# Minibinder interface with a RelE/ParE family toxin

The target is a RelE/ParE family toxin from a type II toxin-antitoxin system of Verrucomicrobiaceae. Its site spans an exposed strand edge, the neighboring helices and sheet face, and loops that include the C-terminal tail.

Target sequence: MRYRVVITAPADRNFRDHFQWIRDRSVQGADQWRARIIDAVRSLETDPERHALARESAAFPVSIRCLLVGKGRSAFRILFHVAGEEVRILAIRRPAQDLMNPPDAESGF

Starting minibinder, 93 residues: QNGRIDLDEWEKYVSGEGPYEYPPGNDDDDDDDIDFIILVDAAQAAASSASGATAARFLELIRALLAAYRRDPARYRRLRRRLRRRIRRFRRQ

Predicted starting complex, target first:
């Protein structure tokens, strides 16, 4: 079975911001990163539910899964949701945001 | 209209193969599930970047949005609009 993959506007914005940030440091590095991200997103056309639930998924009433691209501190997390035969790419984020402490809660929530 | 683009078209767009612009999204036409996920993620990021009362306000709105989701569609839509405005305002500062 092949799933229809769609990119949300926020995920596209994430991609373009990361691409530009990398390109400012290495044009070849950005081109390689772009190819890697496209390949990873396309891989979700098949068996997307093989990927584990993202850490963020517990806060939502729907399942959010995570595909890790790359290794170590230069890795990226592709967050997506599978709805029927469609895969929706929700975000492309750095793992450092997921490894940092939660925001300080000064209000005592 | 829904702020989503097919992978085949997106690949052409980000690879510079043709003159393609991301279709404008219509907030009222977005799938409620995907709009909900995107909005909560954006609000949590804003809360993480904010401090004090501003962070608390985002967390309060997130809780209200979660409570209204799939239970009170009219309240959900009002909270969604309010939260989107606050995120945009926060990002401009």
């Amino acid at each position: 079975m092949r799933y229809r993959v769609v990119i949300t506007a926020p995920a596209d914005r994430n991609f373009r911001d990361h691409f530009q940030w990398i390109r400012d440091r290495s044009v070849q590095g950005a081109d390689q990163w772009r190819a890697r991200i496209i390949d990873a997103v396309r891989s979700l056309e098949t068996d997307p539910e093989r990927h584990a639930l993202a850490r963020e998924s517990a806060a939502f009433p729907v399942s959010i899964r995570c595909l890790l691209v790359g290794k170590g501190r230069s890795a990226f997390r592709i967050l997506f949701h599978v709805a029927g035969e469609e895969v929706r790419i929700l975000a492309i984020r750095r793992p450092a945001q997921d490894l940092m402490n939660p925001p300080d809660a000064e209000s005592g929530f | 209209q829904n702020g989503r683009i097919d992978l085949d078209e997106w690949e052409k767009y980000v690879s510079g193969e043709g003159p393609y612009e991301y279709p404008p999204g219509n907030d009222d036409d977005d799938d409620d599930d995907i709009d909900f996920i995107i909005l909560v993620d954006a609000a949590q990021a804003a809360a993480s970047s904010a401090s004090g009362a501003t962070a608390a306000r985002f967390l309060e709105l997130i809780r209200a949005l979660l409570a209204a989701y799939r239970r009170d569609p009219a309240r959900y839509r009002r909270l969604r609009r309010r939260l989107r405005r606050r995120i945009r305002r926060f990002r401009r500062q």

Every structure and outcome here comes from computational prediction, not from an assay. Mutations are always in the binder, and each trial is compared with the working design, the best one up to that point.

## The strand edge and sheet face

Trial 1 introduces R4F and D35L, and predicted binding is improved. Binder F4 gives up a salt bridge to target E86, but keeps V6 and T8 and lies against R88 without arginine's charge repulsion. Binder L35 reaches target F60, M100 and F109, where aspartate had no steady partner. Either nonpolar gain could contribute, and the pose also shifts. Both mutations are carried forward.

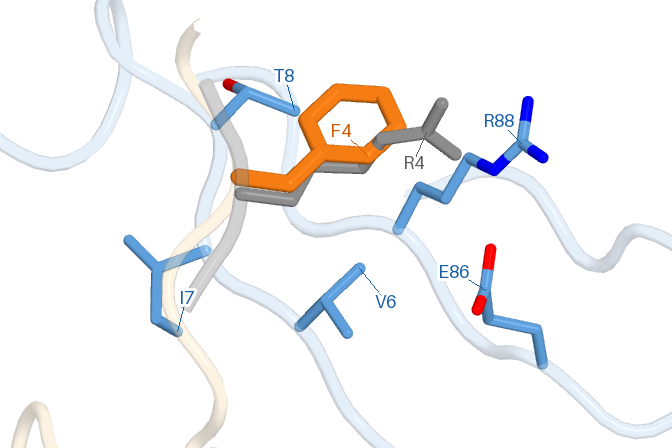
R4F beside target V6, T8, E86 and R88, with the old side chain gray, the new one orange and target residues blue. Each close-up shows one of several predicted models, with close polar atoms joined by dashes; only those that persist from model to model count as bonds in the text.

With D30Q and I38W, trial 2 is less likely to bind, by the model. Binder D30 had paired with target R13, and binder I38 had nestled among target F60, P61, V62, H81 and L90. The variant cannot be placed reliably, so lost charge pairing and crowding are only possible explanations. Neither mutation is kept.

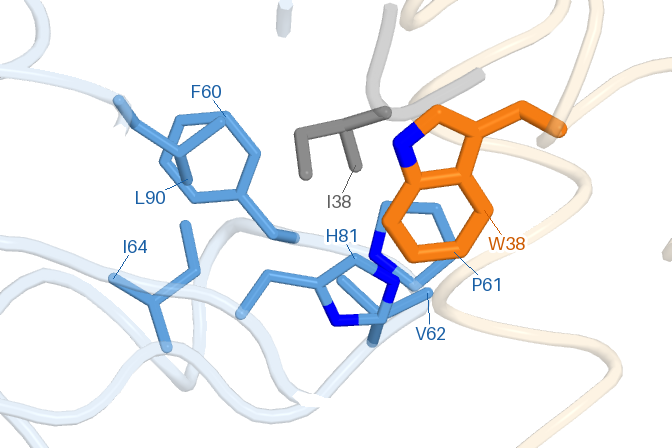
I38W, with the variant overlaid on the earlier pose, near target F60, P61, V62 and L90.

Trial 3 pairs I38W with R91W, and the modelled interface deteriorates. In a shifted pose, binder W38 meets target T8, R88 and L90, away from the F60 loop, which suggests it is too large for isoleucine's place. Binder W91 loses arginine's hydrogen bond to the target P61 backbone. The working design stands.

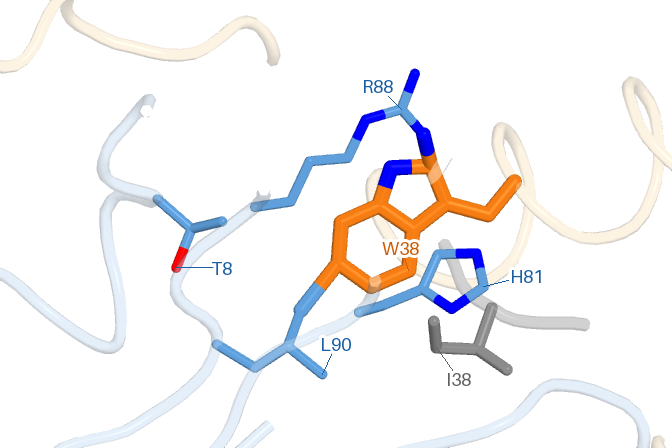
I38W near target T8, R88 and L90, with the old binder overlaid on the new pose.

G3V and Y20W, in trial 4, are computed to be unfavorable and are dropped. Binder V3 makes a backbone hydrogen bond with target A9, while binder W20 covers target F15, R16 and F19, where tyrosine only grazed R16. These gains do not explain the result, though contacts with target P10 and P61 are lost elsewhere.

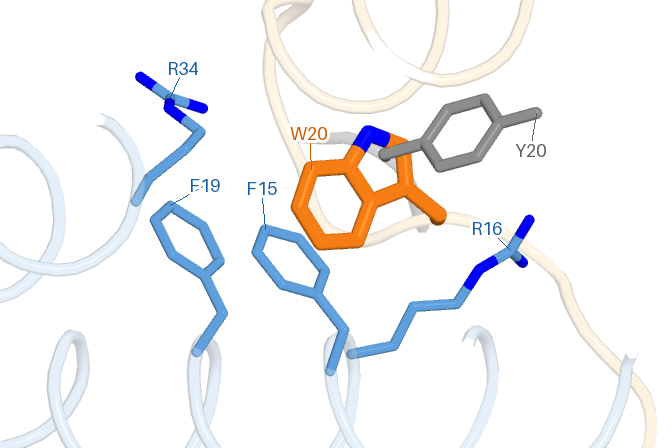
Y20W beside target F15, R16 and F19.

## The C-terminal tail and flanking helices

Trial 5 tests D31M and L35V, leaving predicted binding essentially unchanged. Binder M31 trades a salt bridge with target R93 for contact along L99, M100 and N101. The shorter binder V35 withdraws from target F60 and M100. Gains and losses may cancel, and neither mutation is adopted.

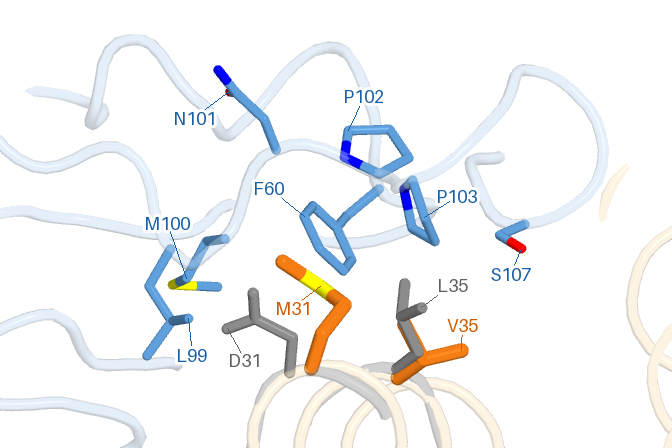
D31M and L35V among target F60, L99, M100 and N101.

In trial 6, D33Q and R84F are predicted to boost binding greatly. Binder Q33 holds target R13 through a hydrogen bond in place of a salt bridge. Binder position 84, which touched only target F109, now also meets P61, P102 and D104. Aromatic rings stack well on prolines, making this bridge between loop and tail a plausible cause, although it is not tested alone. Both mutations join the working design.

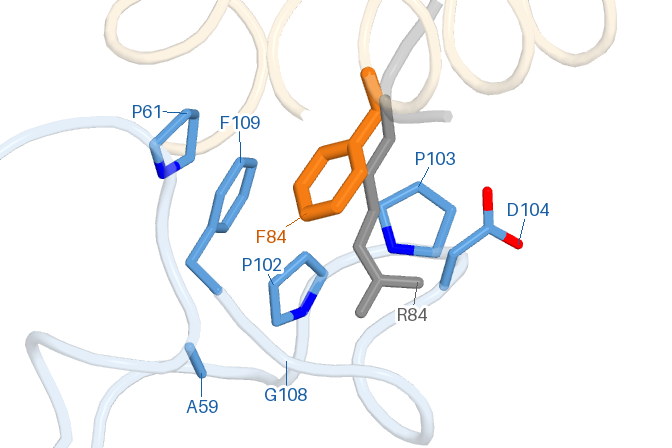
R84F among target P61, P102, D104 and F109.

Y20Q and R81H reduce predicted binding in trial 7 and are discarded. Binder Q20 loses tyrosine's contact with target R16, and binder H81 lacks arginine's salt bridge to target D104. Binder F84 and R88 also release target F109, so a looser hold on the tail may be responsible.

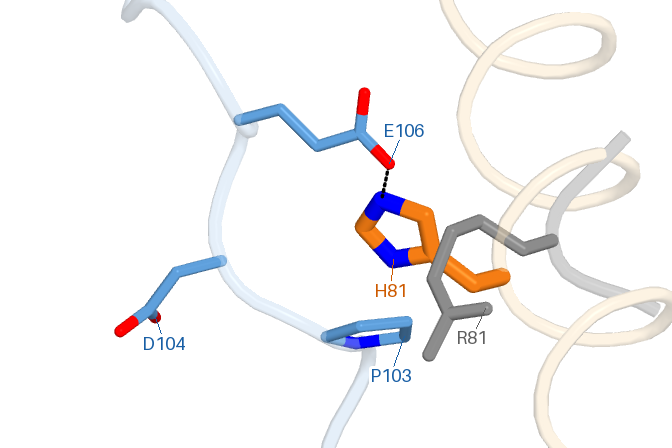
R81H near target P103, D104 and E106, with the old binder overlaid on the new pose.

Trial 8, I5V with Y22F, makes no appreciable difference to predicted binding. Binder position 5 keeps its backbone hydrogen bond to target I7, an interaction that needs no particular side chain. Binder F22 exchanges a hydrogen bond to target D17 for contact with T8, A9 and D12, apparently an even trade. Neither is retained.

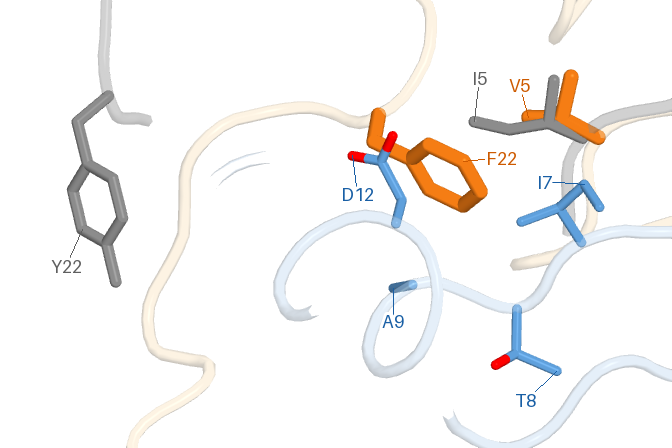
Y22F and I5V near target I7, T8, A9 and D12, with the old binder overlaid on the new pose.

## The F60 loop and the helical face

Trial 9 brings in L35F and I38F, and the modelled interface deteriorates sharply. Binder L35 had touched target F60, M100, P102 and P103, whereas phenylalanine only brushes F60. Binder F38 stays on the loop but loses target L90. The rigid rings probably fit this surface less well than aliphatic chains, and both are rejected.

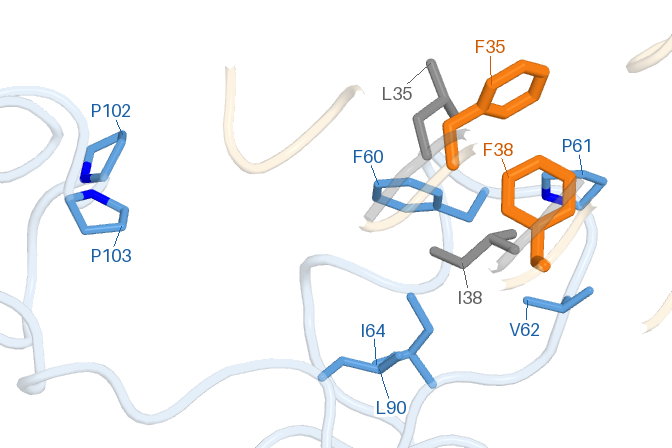
I38F and L35F beside target F60, P61, V62, L90 and P102.

V14S and R81V make trial 10 much less likely to bind, by the model. Binder S14 still meets target F15 and R34 but loses valine's nonpolar contact with target I38. Binder V81 rests on target P103 and cannot form the salt bridge to D104. Either loss could matter, and the working design stays as it is.

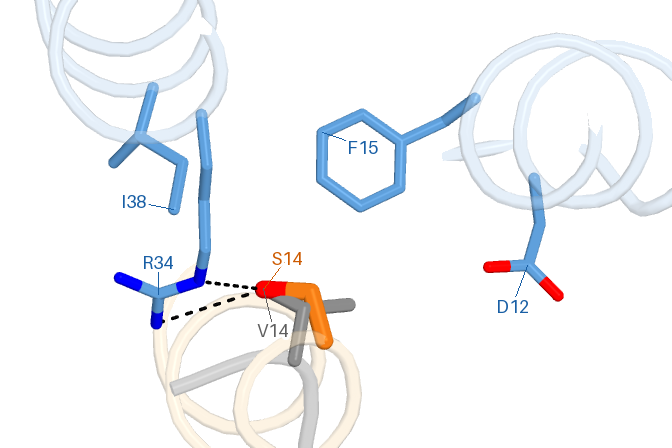
V14S beside target F15, R34 and I38.

Trial 11 combines Y20P and R91Q, which are computed to be favorable. Binder P20 has less contact with target R16 than tyrosine did, and binder Q91 preserves the hydrogen bond to the target P61 backbone. These local contacts do not explain the gain. Elsewhere, target F109 picks up binder L35 and R80 while losing binder R88. Both mutations are carried forward.

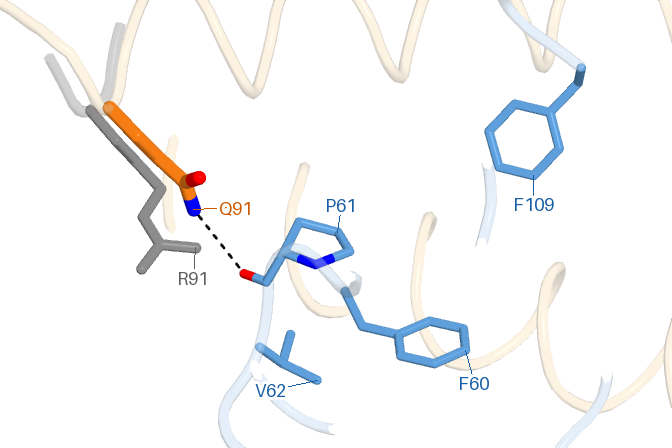
R91Q near target F60, P61, V62 and F109.

## The paired strands and neighboring contacts

The reversions F4R and Q91R, in trial 12, are predicted to diminish binding greatly. Binder R4 regains its salt bridge to target E86, but loses T8 and sits near the positive charge of target R88. Binder position 91 keeps the same hydrogen bond. Repulsion at position 4 is a reasonable but unisolated explanation, and neither reversion is kept.

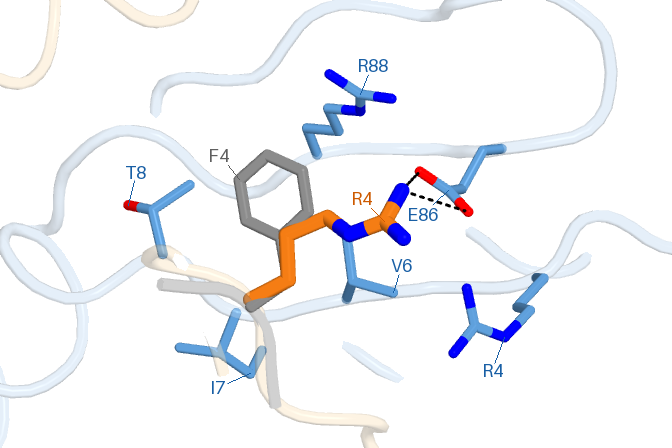
F4R beside target V6, T8, E86 and R88.

Trial 13 makes Y13F and A42Q, and predicted binding is strongly reduced. Without its hydroxyl, binder F13 cannot hydrogen bond to target R16. Binder position 42 moves from target P61 to V62, and the adjacent binder D41 loses its hydrogen bond to target H81, perhaps because glutamine needs more room. Both mutations are set aside.

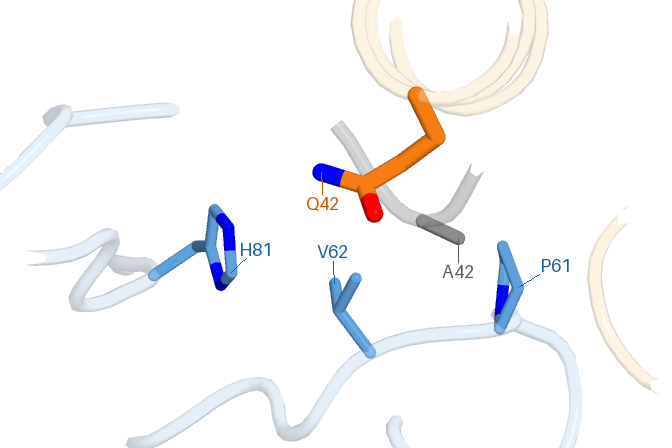
A42Q near target P61, V62 and H81.

After F4M and Q33E in trial 14, predicted binding holds about level. Binder M4 covers target V6, T8 and R88 just as phenylalanine does, suggesting that a ring is not required. Binder E33 adds a salt bridge to target R13 with no evident net benefit. The working design keeps F4 and Q33.

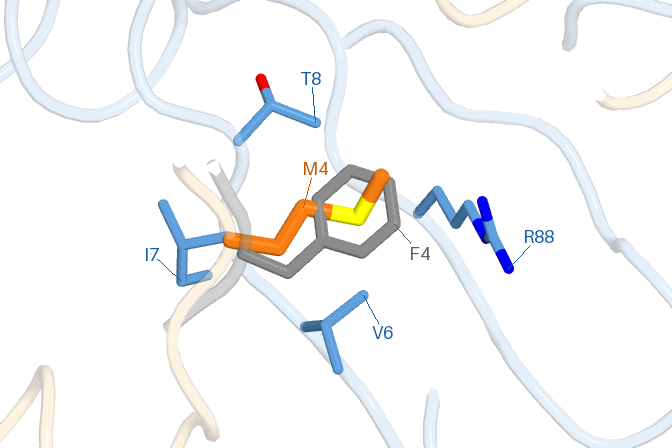
F4M beside target V6, T8 and R88.

Trial 15 tries I5P and V14I, and the modelled interface is about as good as before. Binder P5 retains a backbone hydrogen bond to target I7, although the one between binder G3 and target A9 disappears. Binder I14 preserves valine's nonpolar contacts with target F15 and I38, which may be why it is tolerated. Neither is adopted.

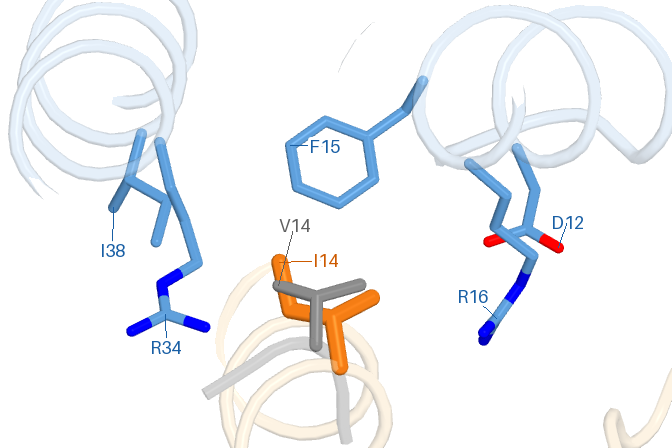
V14I among target F15, R34 and I38.

Y13L with R85D is computed to be unfavorable in trial 16 and is dropped. Like phenylalanine earlier, binder L13 loses the hydrogen bond and most contact with target R16. Binder position 85 has no stable target partner in either form. This points toward the loss of tyrosine, though an indirect effect of the charge reversal remains possible.

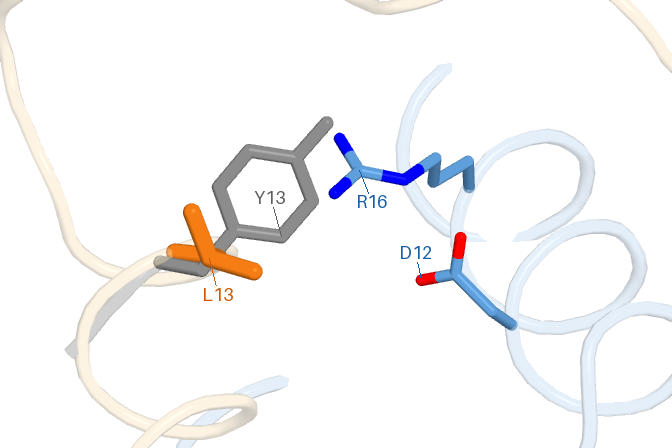
Y13L beside target D12 and R16.

## The tail, loop and basic residues

In trial 17, R80M and R81L greatly reduce predicted binding. Binder M80 loses arginine's contact with target F109, as does binder L35. Binder L81 touches target P103, whereas R81 in this working design only skims F109, so a lost salt bridge is not the explanation here. A disturbed tail may be. Both arginines stay.

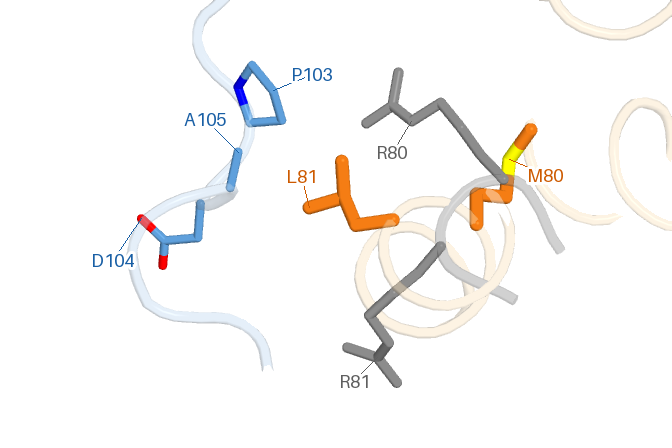
R81L and R80M near target P103, D104 and A105, with the old binder overlaid on the new pose.

Trial 18 substitutes I38V and F84Y, with predicted binding effectively unchanged. Binder V38 loses target F60 but retains P61, V62 and L90. Binder Y84 stays on target P61, exchanging P103, A105 and F109 for P102 and a hydrogen bond to the A59 backbone. These conservative changes seem to balance and are not carried forward.

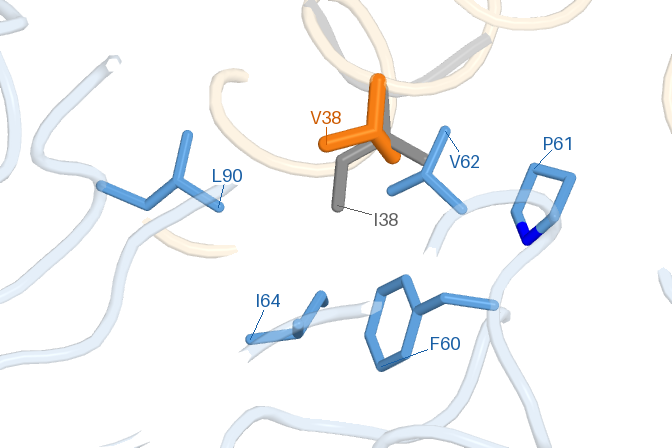
I38V among target F60, P61, V62 and L90.

With F4E and D30I, trial 19 is far less likely to bind, by the model. Binder E4 keeps phenylalanine's partners and adds a salt bridge to target R88, though partly burying a charge may be costly. Binder I30 still touches target P10 and R13 but forfeits the salt bridge to R13. The two effects cannot be separated, and both mutations are rejected.

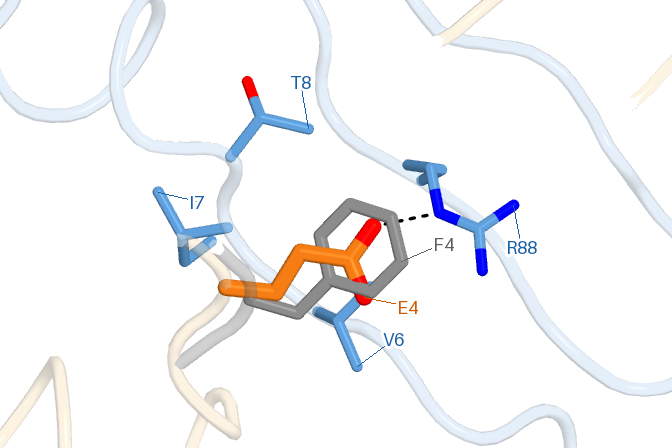
F4E beside target V6, T8 and R88.

## The whole interface

The best design overall comes from trial 11 and carries R4F, Y20P, D33Q, D35L, R84F and R91Q. Its modelled interface is confident, and predicted binding is greatly improved over the start.

Final sequence: QNGFIDLDEWEKYVSGEGPPEYPPGNDDDDDDQILFIILVDAAQAAASSASGATAARFLELIRALLAAYRRDPARYRRLRRRLFRRIRRFQRQ

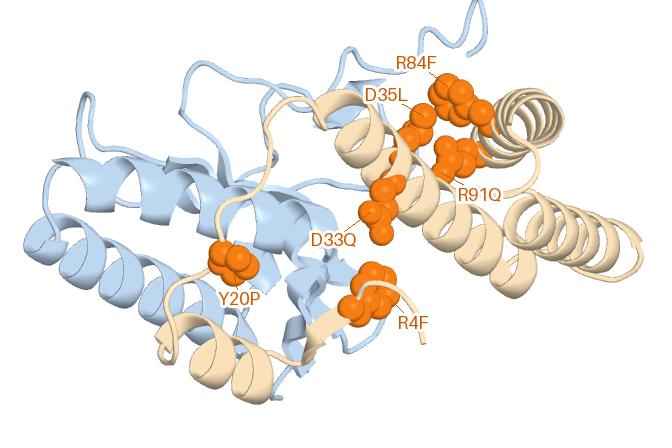
The final complex, with the target pale blue, the binder pale orange and side chains that differ from the start as orange spheres.

Because mutations come in pairs, preferences at single positions are inferences. The predictions favor a binder whose backbone at positions 3, 5 and 7 pairs with the target's strand edge, with phenylalanine or methionine at position 4. On the target's helical face, they favor binder Y13 against target R16 and valine or isoleucine at binder position 14. Binder L7, D8, W10 and E11 also contact this face but are untested.

Around the target's F60 loop and tail, the predictions favor aliphatic side chains at binder positions 35 and 38, alanine at 42, an aromatic ring at 84, arginines at 80 and 81, and glutamine at 91. They also favor keeping binder D30 opposite target R13. They disfavor a charge at binder position 4, aromatic bulk at 35 or 38, and replacement of binder Y13 or R81.